# An antibody Fv against peroxisomal trans-2-enoyl-CoA reductase

The target was peroxisomal trans-2-enoyl-CoA reductase from Streptomyces (residues unprefixed): MARFARREAVRLGPVGARVCSLAPGIIDTPQGRQEAAEPTSMQRLIDVTPLGRTGRSEEVAAVVAFMLSDEASFLNGIDILVDGGVLAAVRDR

The starting Fv (chains H: and L:, each numbered sequentially) was: VH: QVQLVQSGAEVKKPGASVKVSCKGSGYTFKYHYMHWVRQAPGQRLEWIGEIFPYDGETKYNQKFKGRVTLTVDISASTAYMELSSLRSEDTAVYYCAREWVYLDGKIEYIWGQGTLVTVSS VL: DVVMTQSPLSLPVTPGEPASISCRSSQSLLDSNYGNALNWYLQKPGQSPQLLIYGVSNRASGVPDRFSGSGSGTDFTLKISRVEAEDVGVYYCMQGSGDPYTFGQGTKVEIK

This is the structural model for those sequences.
């Protein structure tokens, strides 16, 4: 996703289009709860999430709304990570 | 539950390449570092390198740089190690090992069963 | 590369007695890898390695209290307070402070 956003932002920038992507972490949804068929694996990820919880769908939606708004008019070619810090924690192990 | 299953034994001639696979199950593949380690018959363990599946970033033991490539297929939950320009001293059991580090610093490892690669003329 | 030297290389033991394995590094080890600085592994006959001790002195999950690690700088020790038959195999120390990670020669522990 990040590479796609970078490539398309470069290609489409001259015609006035912006391209960004969003990478959600563990989000508490009915489908997410159903897909947690292995509860210990999901809990393991929550246990290393610095914010200590799953995200809410409205938290992700708020970021998407900002990304699509005119207030984000100079935001382009980037993948926005919304994961409560889990990736930072596991990478900097 | 958490399991790493490696591809089967291989017999190769000097100068060939080998690609060993390591399929993970029972966990979220992209968030866990994967290491590769080998052990020649009767010898000590030797670290080959690591890959972080989320973004494919790698770190290699310089002894193998230029001959080894670590890759992943996230959708298949599979890691790969390819070793080229094989020599007889590359005969070894090759292991994948998944590392997990908790916020308090506790470390867990899960190892694959090993893949014997034999290089003979 | 950081050279890891184990002693002894062979350690016949009587069940119920203590055992001690030494590991020395060619350079001082600093914890730059969040607890992988100095680890101990056991490879039982016919099996993959398993982590016993991480970060010099911390037991991995499921590892009995009879295993303990200690040391600092260049000198490290694994102790087994009372050896059991299931403890046979080859013990390796590993340093993860330097690049690349390197292992000791191994210490073969067997029942005499």
């Amino acid at each position: 996703m990040a590479r796609f956003a970078r490539r398309e932002a470069v290609r489409l920038g001259p015609v006035g289009a912006r391209v960004c992507s969003l990478a959600p972490g563990i989000i508490d949804t009915p489908q997410g709860r159903q897909e947690a068929a292995e509860p210990t694996s999901m809990q393991r990820l929550i246990d290393v999430t610095p914010l200590g919880r799953t995200g809410r769908s409205e938290e992700v939606a708020a970021v998407v709304a900002f990304m699509l708004s005119d207030e984000a008019s100079f935001l382009n070619g980037i993948d926005i990570l919304v994961d409560g810090g889990v990736l930072a924690a596991v990478r900097d192990r | 539950q958490v399991q790493l299953v490696q591809s089967g034994a291989e017999v190769k001639k000097p100068g060939a390449s080998v690609k060993v696979s390591c399929k993970g199950s029972g966990y979220t593949f992209k968030y866990h570092y994967m290491h590769w380690v080998r052990q020649a018959p009767g010898q000590r363990l030797e670290w080959i390198g690591e890959i972080f599946p989320y973004d494919g970033e790698t770190k290699y033991n310089q002894k193998f740089k230029g001959r080894v490539t670590l890759t992943v297929d996230i959708s298949a939950s599979t890691a790969y190690m390819e070793l080229s320009s094989l020599r007889s001293e590359d005969t070894a059991v090759y292991y994948c090992a998944r590392e997990w580090v908790y916020l308090d610093g506790k470390i867990e490892y899960i190892w694959g069963q090993g893949t014997l690669v034999t290089v003979s003329s | 590369d950081v050279v890891m030297t184990q002693s002894p290389l062979s350690l016949p033991v009587t069940p119920g007695e203590p055992a001690s394995i030494s590991c020395r590094s060619s350079q001082s080890l600093l914890d730059s890898n969040y607890g992988n600085a100095l680890n101990w592994y056991l490879q039982k006959p016919g099996q993959s390695p398993q982590l016993l001790i991480y970060g010099v002195s911390n037991r991995a999950s499921g590892v009995p209290d009879r295993f303990s690690g200690s040391g600092s700088g260049t000198d490290f020790t694994l102790k087994i307070s009372r050896v059991e038959a299931e403890d046979v195999g080859v013990y390796y120390c590993m340093q993860g402070s330097g690049d690349p990670y390197t292992f000791g020669q191994g210490t073969k522990v067997e029942i005499k």

All structures and binding outcomes here were computed, not measured.

## The CDR loops

Round 1 tried H:W100P+H:L103T in CDR-H3. The starting Fv had no reliable placement on the target, so the old residues had no assignable contacts. The predicted grip loosened. The variant could not be placed either, leaving the cause unknown.

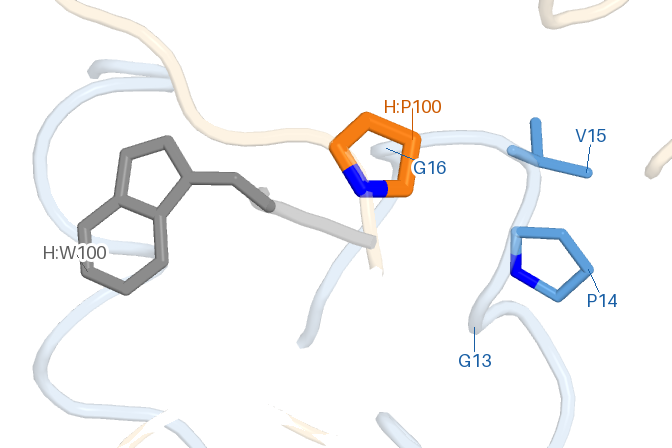
H:W100P near target G13 to G16, with the old binder overlaid on the new pose (old side chain gray, new orange, target residues blue). Each close-up shows one of several predicted models, with close polar atoms joined by dashes; the text counts only contacts that most of the models share.

Round 2 made H:H32Y+H:L103W+L:Y34D+L:Y101Q across four loops, again without known contacts. I'd call it a loser for predicted binding. No dependable pose emerged to explain why.

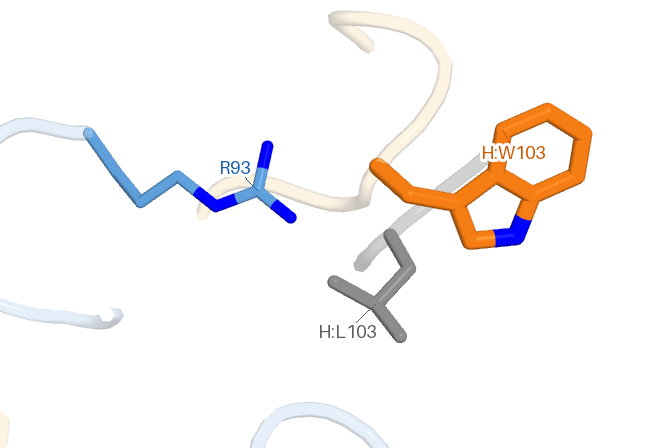
H:L103W near target R93, with the old binder overlaid on the new pose.

Round 3 returned to CDR-H3 with H:W100P+H:D104N. This variant was dropped for weaker predicted binding. Its placement stayed uncertain; proline, shared with round 1, may have distorted the loop.

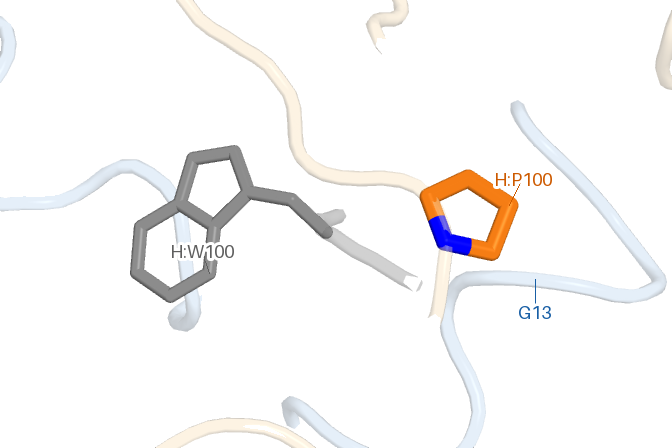
H:W100P near target G13, with the old binder overlaid on the new pose.

Round 4 made H:T28I+H:Y33F in CDR-H1, where contacts were likewise undefined. The modelled effect was favorable, and this became the parent sequence. In the pose that emerged, H:I28 lay against M42 and L45, and H:F33 against R91 and R93. Both swaps removed a hydroxyl, plausibly suiting a nonpolar helix face and the hydrocarbon stems of the arginines, though neither was tested alone.

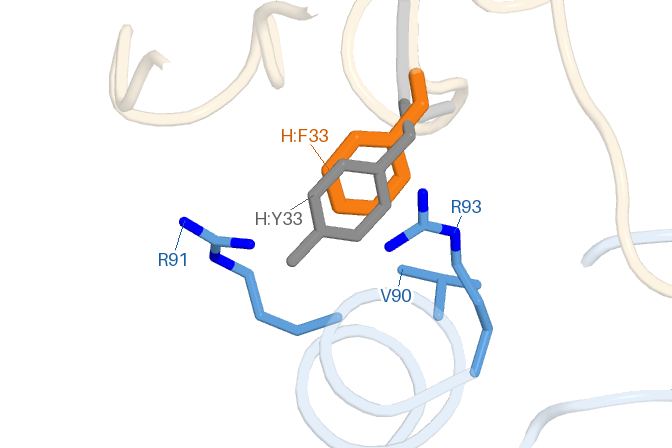
H:Y33F beside target V90, R91 and R93.

Round 5 made H:D104P+H:I107P+L:G98R+L:P100T at CDR3 positions lacking lasting target contact. The predicted grip tightened, and all four swaps joined the parent sequence. The new residues also stayed clear of the target, but H:G26 gained a backbone-to-backbone hydrogen bond with E38, and H:Y31 gained packing against L87 and V90. The benefit was probably indirect, perhaps through altered loop shape.

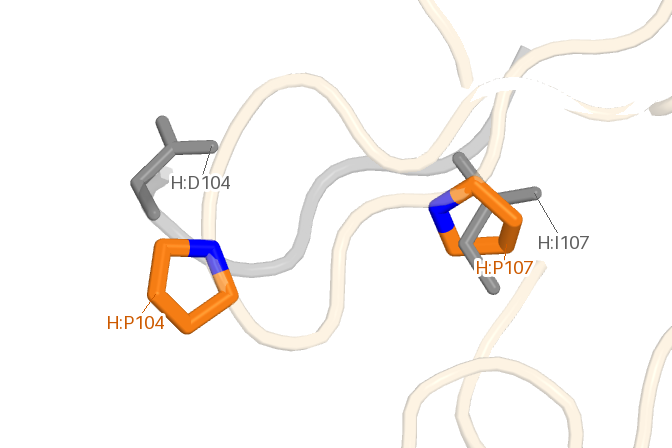
H:D104P+H:I107P, with the old binder overlaid on the new pose and no target residue close enough to draw.

## The heavy chain from E38 to R93

Round 6 tried H:G26Y+H:F52R. The glycine's backbone had hydrogen-bonded to E38 and S41, while H:F52 in CDR-H2 covered L87, V90 and R91. I'd call this a heavy loser for predicted binding. The pose became unreliable. Tyrosine may have disfavored a backbone shape open to glycine, and arginine would have put positive charge beside R91.

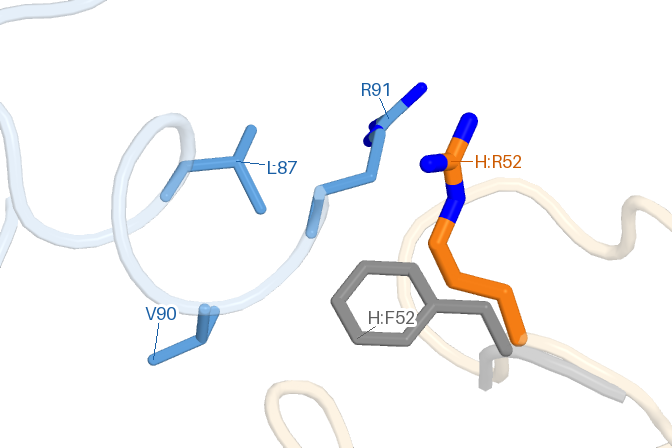
H:F52R overlaid on the earlier pose, beside target L87, V90 and R91.

Round 7 made H:G26N+H:F52Q+H:D55Y+H:Y102E. Besides the same glycine and phenylalanine, it replaced H:D55, salt-bridged to R91, and H:Y102, which leaned on R44 and hydrogen-bonded to D47. The variant was dropped, with far weaker computed binding. No trustworthy pose remained; removing a salt bridge and placing glutamate near acidic D47 were both plausible costs.

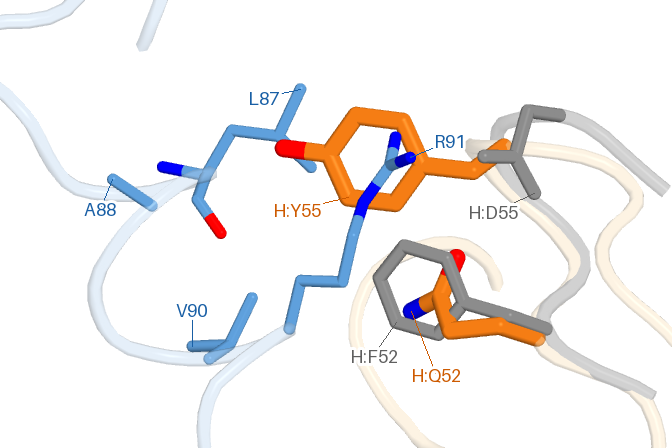
H:D55Y+H:F52Q overlaid on the earlier pose, beside target L87, V90 and R91.

Round 8 restored starting residues through H:I28T+H:F33Y+L:R98G+L:T100P. H:I28 had touched M42 and L45, and H:F33 both R91 and R93; the light-chain pair had no stable contacts. The predicted effect was strongly unfavorable. H:T28 only grazed its partners, and the backbone bonds from H:Q1 to E38 and from H:G26 to E38 and S41 vanished. H:Y33 hydrogen-bonded to R91 and still met R93, apparently too little to compensate.

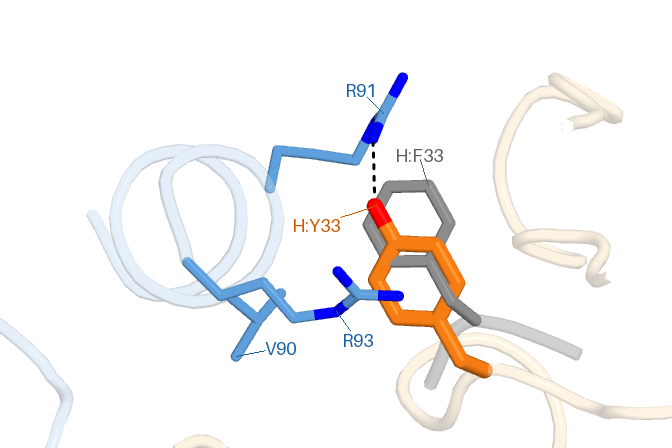
H:F33Y beside target V90, R91 and R93.

Round 9 tried H:I28S+H:F33Y+H:Y102F+H:P104L, changing the same CDR-H1 pair, the tyrosine bonded to D47, and a noncontacting proline. The modelled grip loosened sharply. The Fv could no longer be placed reliably. As in round 8, a small polar residue at H:28 probably suited M42 and L45 poorly, although the other swaps could have contributed.

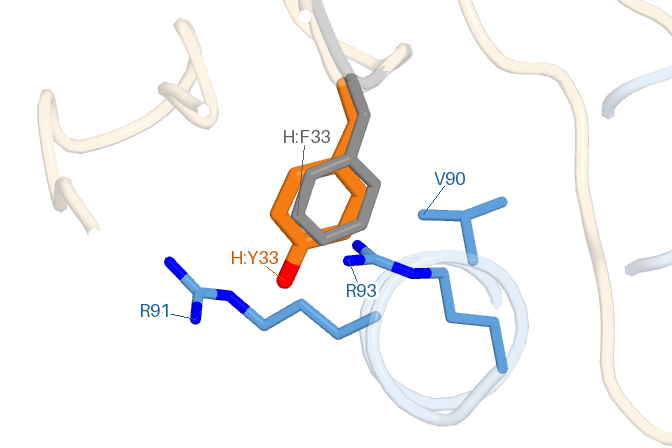
H:F33Y with target V90, R91 and R93.

Round 10 made H:Y31S+H:F52M+H:E108K+L:Y101F. H:Y31 had nestled against L45, V86, L87 and V90, and H:F52 against L87, V90 and R91. H:E108 had salt-bridged R44, while L:Y101 brushed R93. I'd call this a major loser for expected binding. With no settled pose, lost aromatic packing and lysine repelling R44 were only likely explanations.

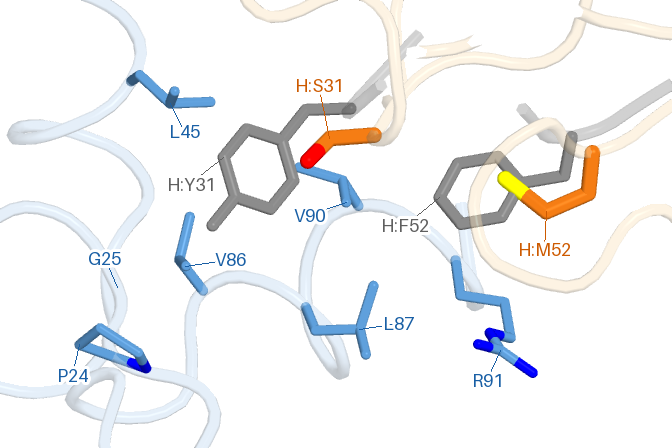
H:Y31S+H:F52M overlaid on the earlier pose, near target L45, V86, L87, V90 and R91.

Round 11 tried H:Y31V+H:F33E+H:D55E+H:W100V. H:Y31 had covered that nonpolar patch, H:F33 had met R91 and R93, and H:D55 had paired with R91. H:W100 had spanned R44, L45, V48 and V90. The variant was dropped for much poorer predicted binding. Its placement was uncertain. Valines probably could not reach as far as the rings, and extra negative charge near the arginines did not rescue the combination.

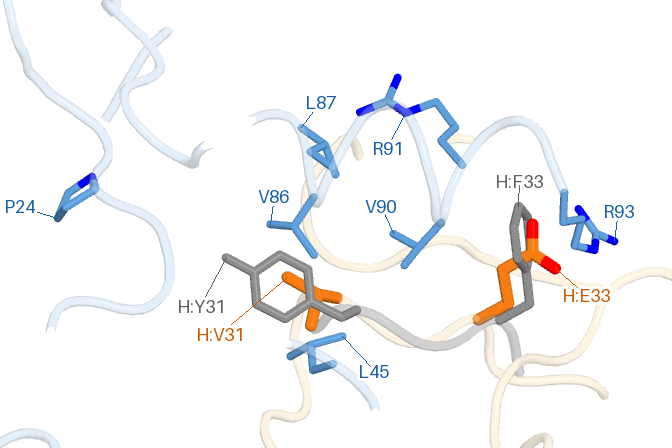
H:Y31V+H:F33E overlaid on the earlier pose, near target L45, L87, V90, R91 and R93.

## Around the helix from R44 to V48

Round 12 made H:W100F+L:Y34R. The tryptophan had rested on R44, L45, V48 and V90, and L:Y34 had skimmed R93. The predicted effect was favorable, and both swaps entered the parent sequence. H:F100 kept those partners except V90, L:R34 made no lasting contact, and H:Y102 gained packing against D47. The smaller ring may have let CDR-H3 settle against the helix, but the light-chain swap could also have mattered.

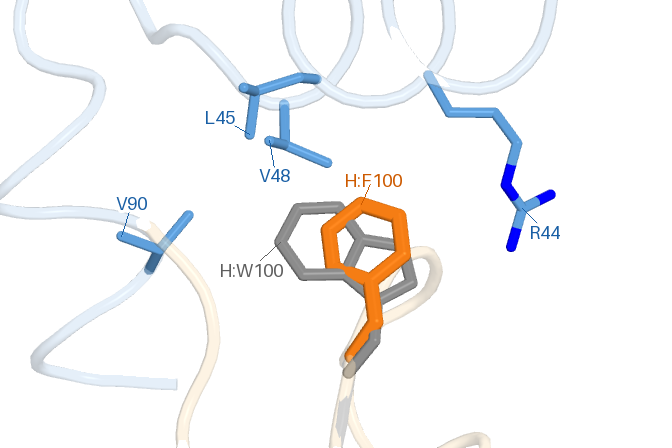
H:W100F beside target R44, L45, V48 and V90.

Round 13 tried H:H32N+H:F100Q+L:R98Q+L:Y101W. H:F100 had covered R44, L45 and V48, H:H32 had grazed L45, L:Y101 had grazed R93, and L:R98 had no steady partner. The computed grip loosened greatly. H:Q100 retained only R44, H:Y31 lost V90, and H:Y102 let go of D47. Polar glutamine probably made a poor partner for leucine and valine.

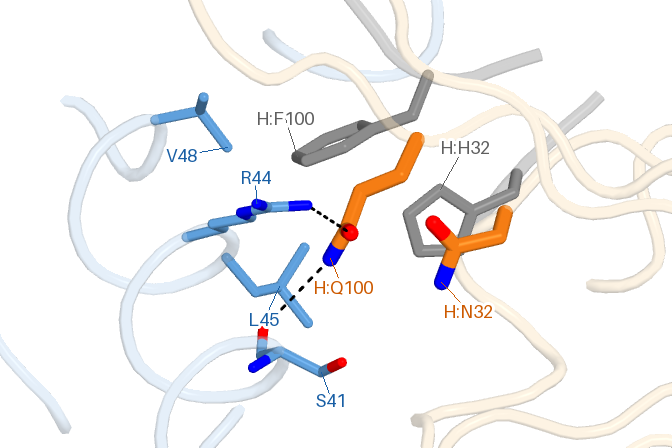
H:F100Q+H:H32N beside target S41, R44, L45 and V48.

Round 14 made H:F33Y+H:F100H+H:P107V+L:G35N. H:F33 had lain against R91 and R93, and H:F100 against the helix; the others had no stable contacts. I'd call it a loser for predicted binding. H:Y33 lost R91 and H:H100 lost V48. Elsewhere, H:Y31 left V90, H:E57 stopped packing against R91, and H:Y102 lost its hydrogen bond. More polar rings seemed to fit less well at both sites.

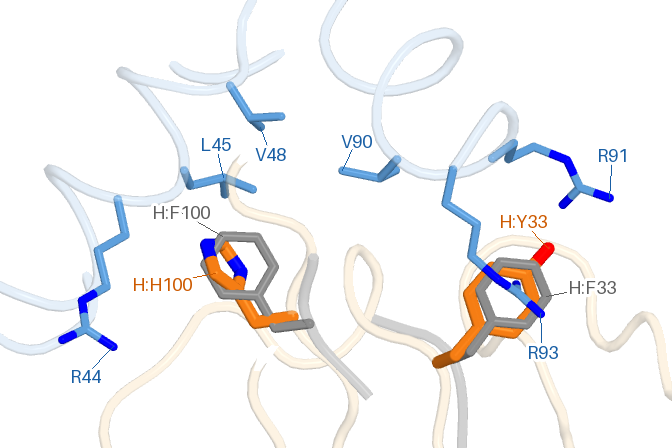
H:F100H+H:F33Y among target R44, L45, V48, R91 and R93.

Round 15 tried H:Y27F+H:Y31A+H:Y54F+H:Y102R. H:Y27 had brushed A37 and S41, H:Y31 had covered L45, V86 and V90, and H:Y54 had met L87. H:Y102 had lain along R44, D47 and V48. The variant was dropped, with far worse modelled binding. No credible pose survived. Alanine probably left the nonpolar patch uncovered, and arginine may have been repelled by R44 despite nearby D47.

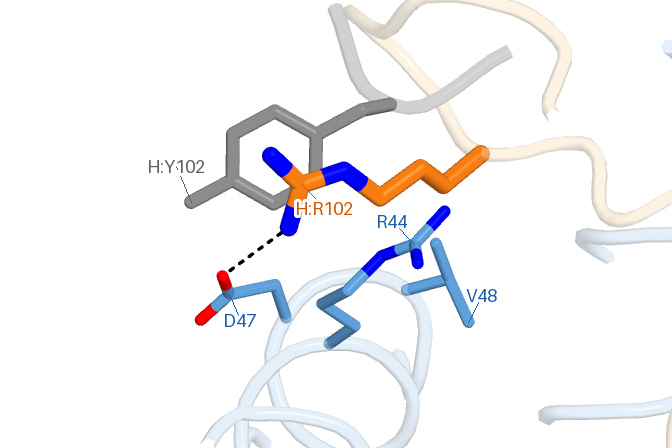
H:Y102R beside target R44, D47 and V48.

Round 16 made H:Y54M+H:Y102F, replacing the tyrosine on L87 and the one hydrogen-bonded to D47. The predicted effect was unfavorable. Both new residues kept their packing partners, but phenylalanine had no hydroxyl to offer D47. That missing bond was the likeliest cause, though H:Y54M could not be excluded.

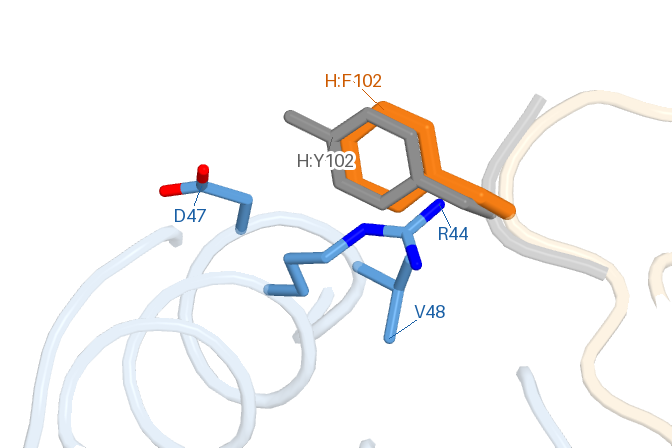
H:Y102F beside target R44, D47 and V48.

## The whole interface

The best design came from round 12 and carried H:T28I+H:Y33F+H:W100F+H:D104P+H:I107P+L:Y34R+L:G98R+L:P100T. Its predicted binding was far better than the start's, with moderate confidence in the modelled interface.

Its sequence was: VH: QVQLVQSGAEVKKPGASVKVSCKGSGYIFKYHFMHWVRQAPGQRLEWIGEIFPYDGETKYNQKFKGRVTLTVDISASTAYMELSSLRSEDTAVYYCAREFVYLPGKPEYIWGQGTLVTVSS VL: DVVMTQSPLSLPVTPGEPASISCRSSQSLLDSNRGNALNWYLQKPGQSPQLLIYGVSNRASGVPDRFSGSGSGTDFTLKISRVEAEDVGVYYCMQGSRDTYTFGQGTKVEIK

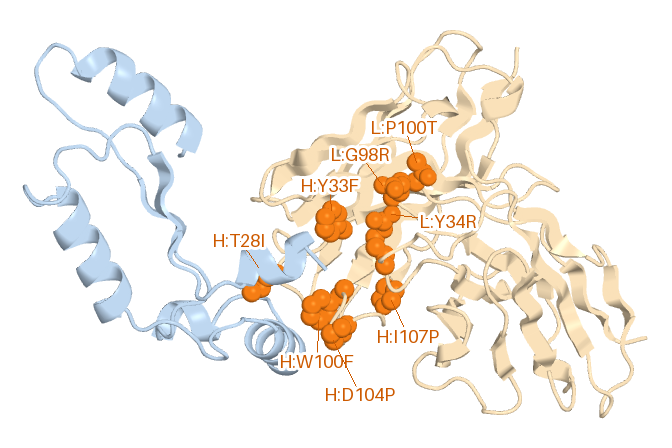
The final complex, with the target pale blue, the binder pale orange and side chains differing from the start as orange spheres.

The predictions favored a heavy-chain interface with a nonpolar center: isoleucine at H:28 against M42 and L45, phenylalanine at H:100 against R44, L45 and V48, and phenylalanine at H:33 against R91 and R93. Aromatic H:Y31, H:F52 and H:Y54 together covered V86, L87 and V90.

Around that center, the favored design met the target's arginines with acids: H:E108 for R44, H:D55 and H:E57 for R91, and H:E50 and H:E99 for R93. It also kept H:G26 for backbone bonding to E38 and the H:Y102 hydroxyl for D47.

The predictions argued against small or polar replacements in the center, positive charge at H:52, H:102 or H:108, and replacing H:G26. Because every round combined swaps, these preferences for single positions remained inferences.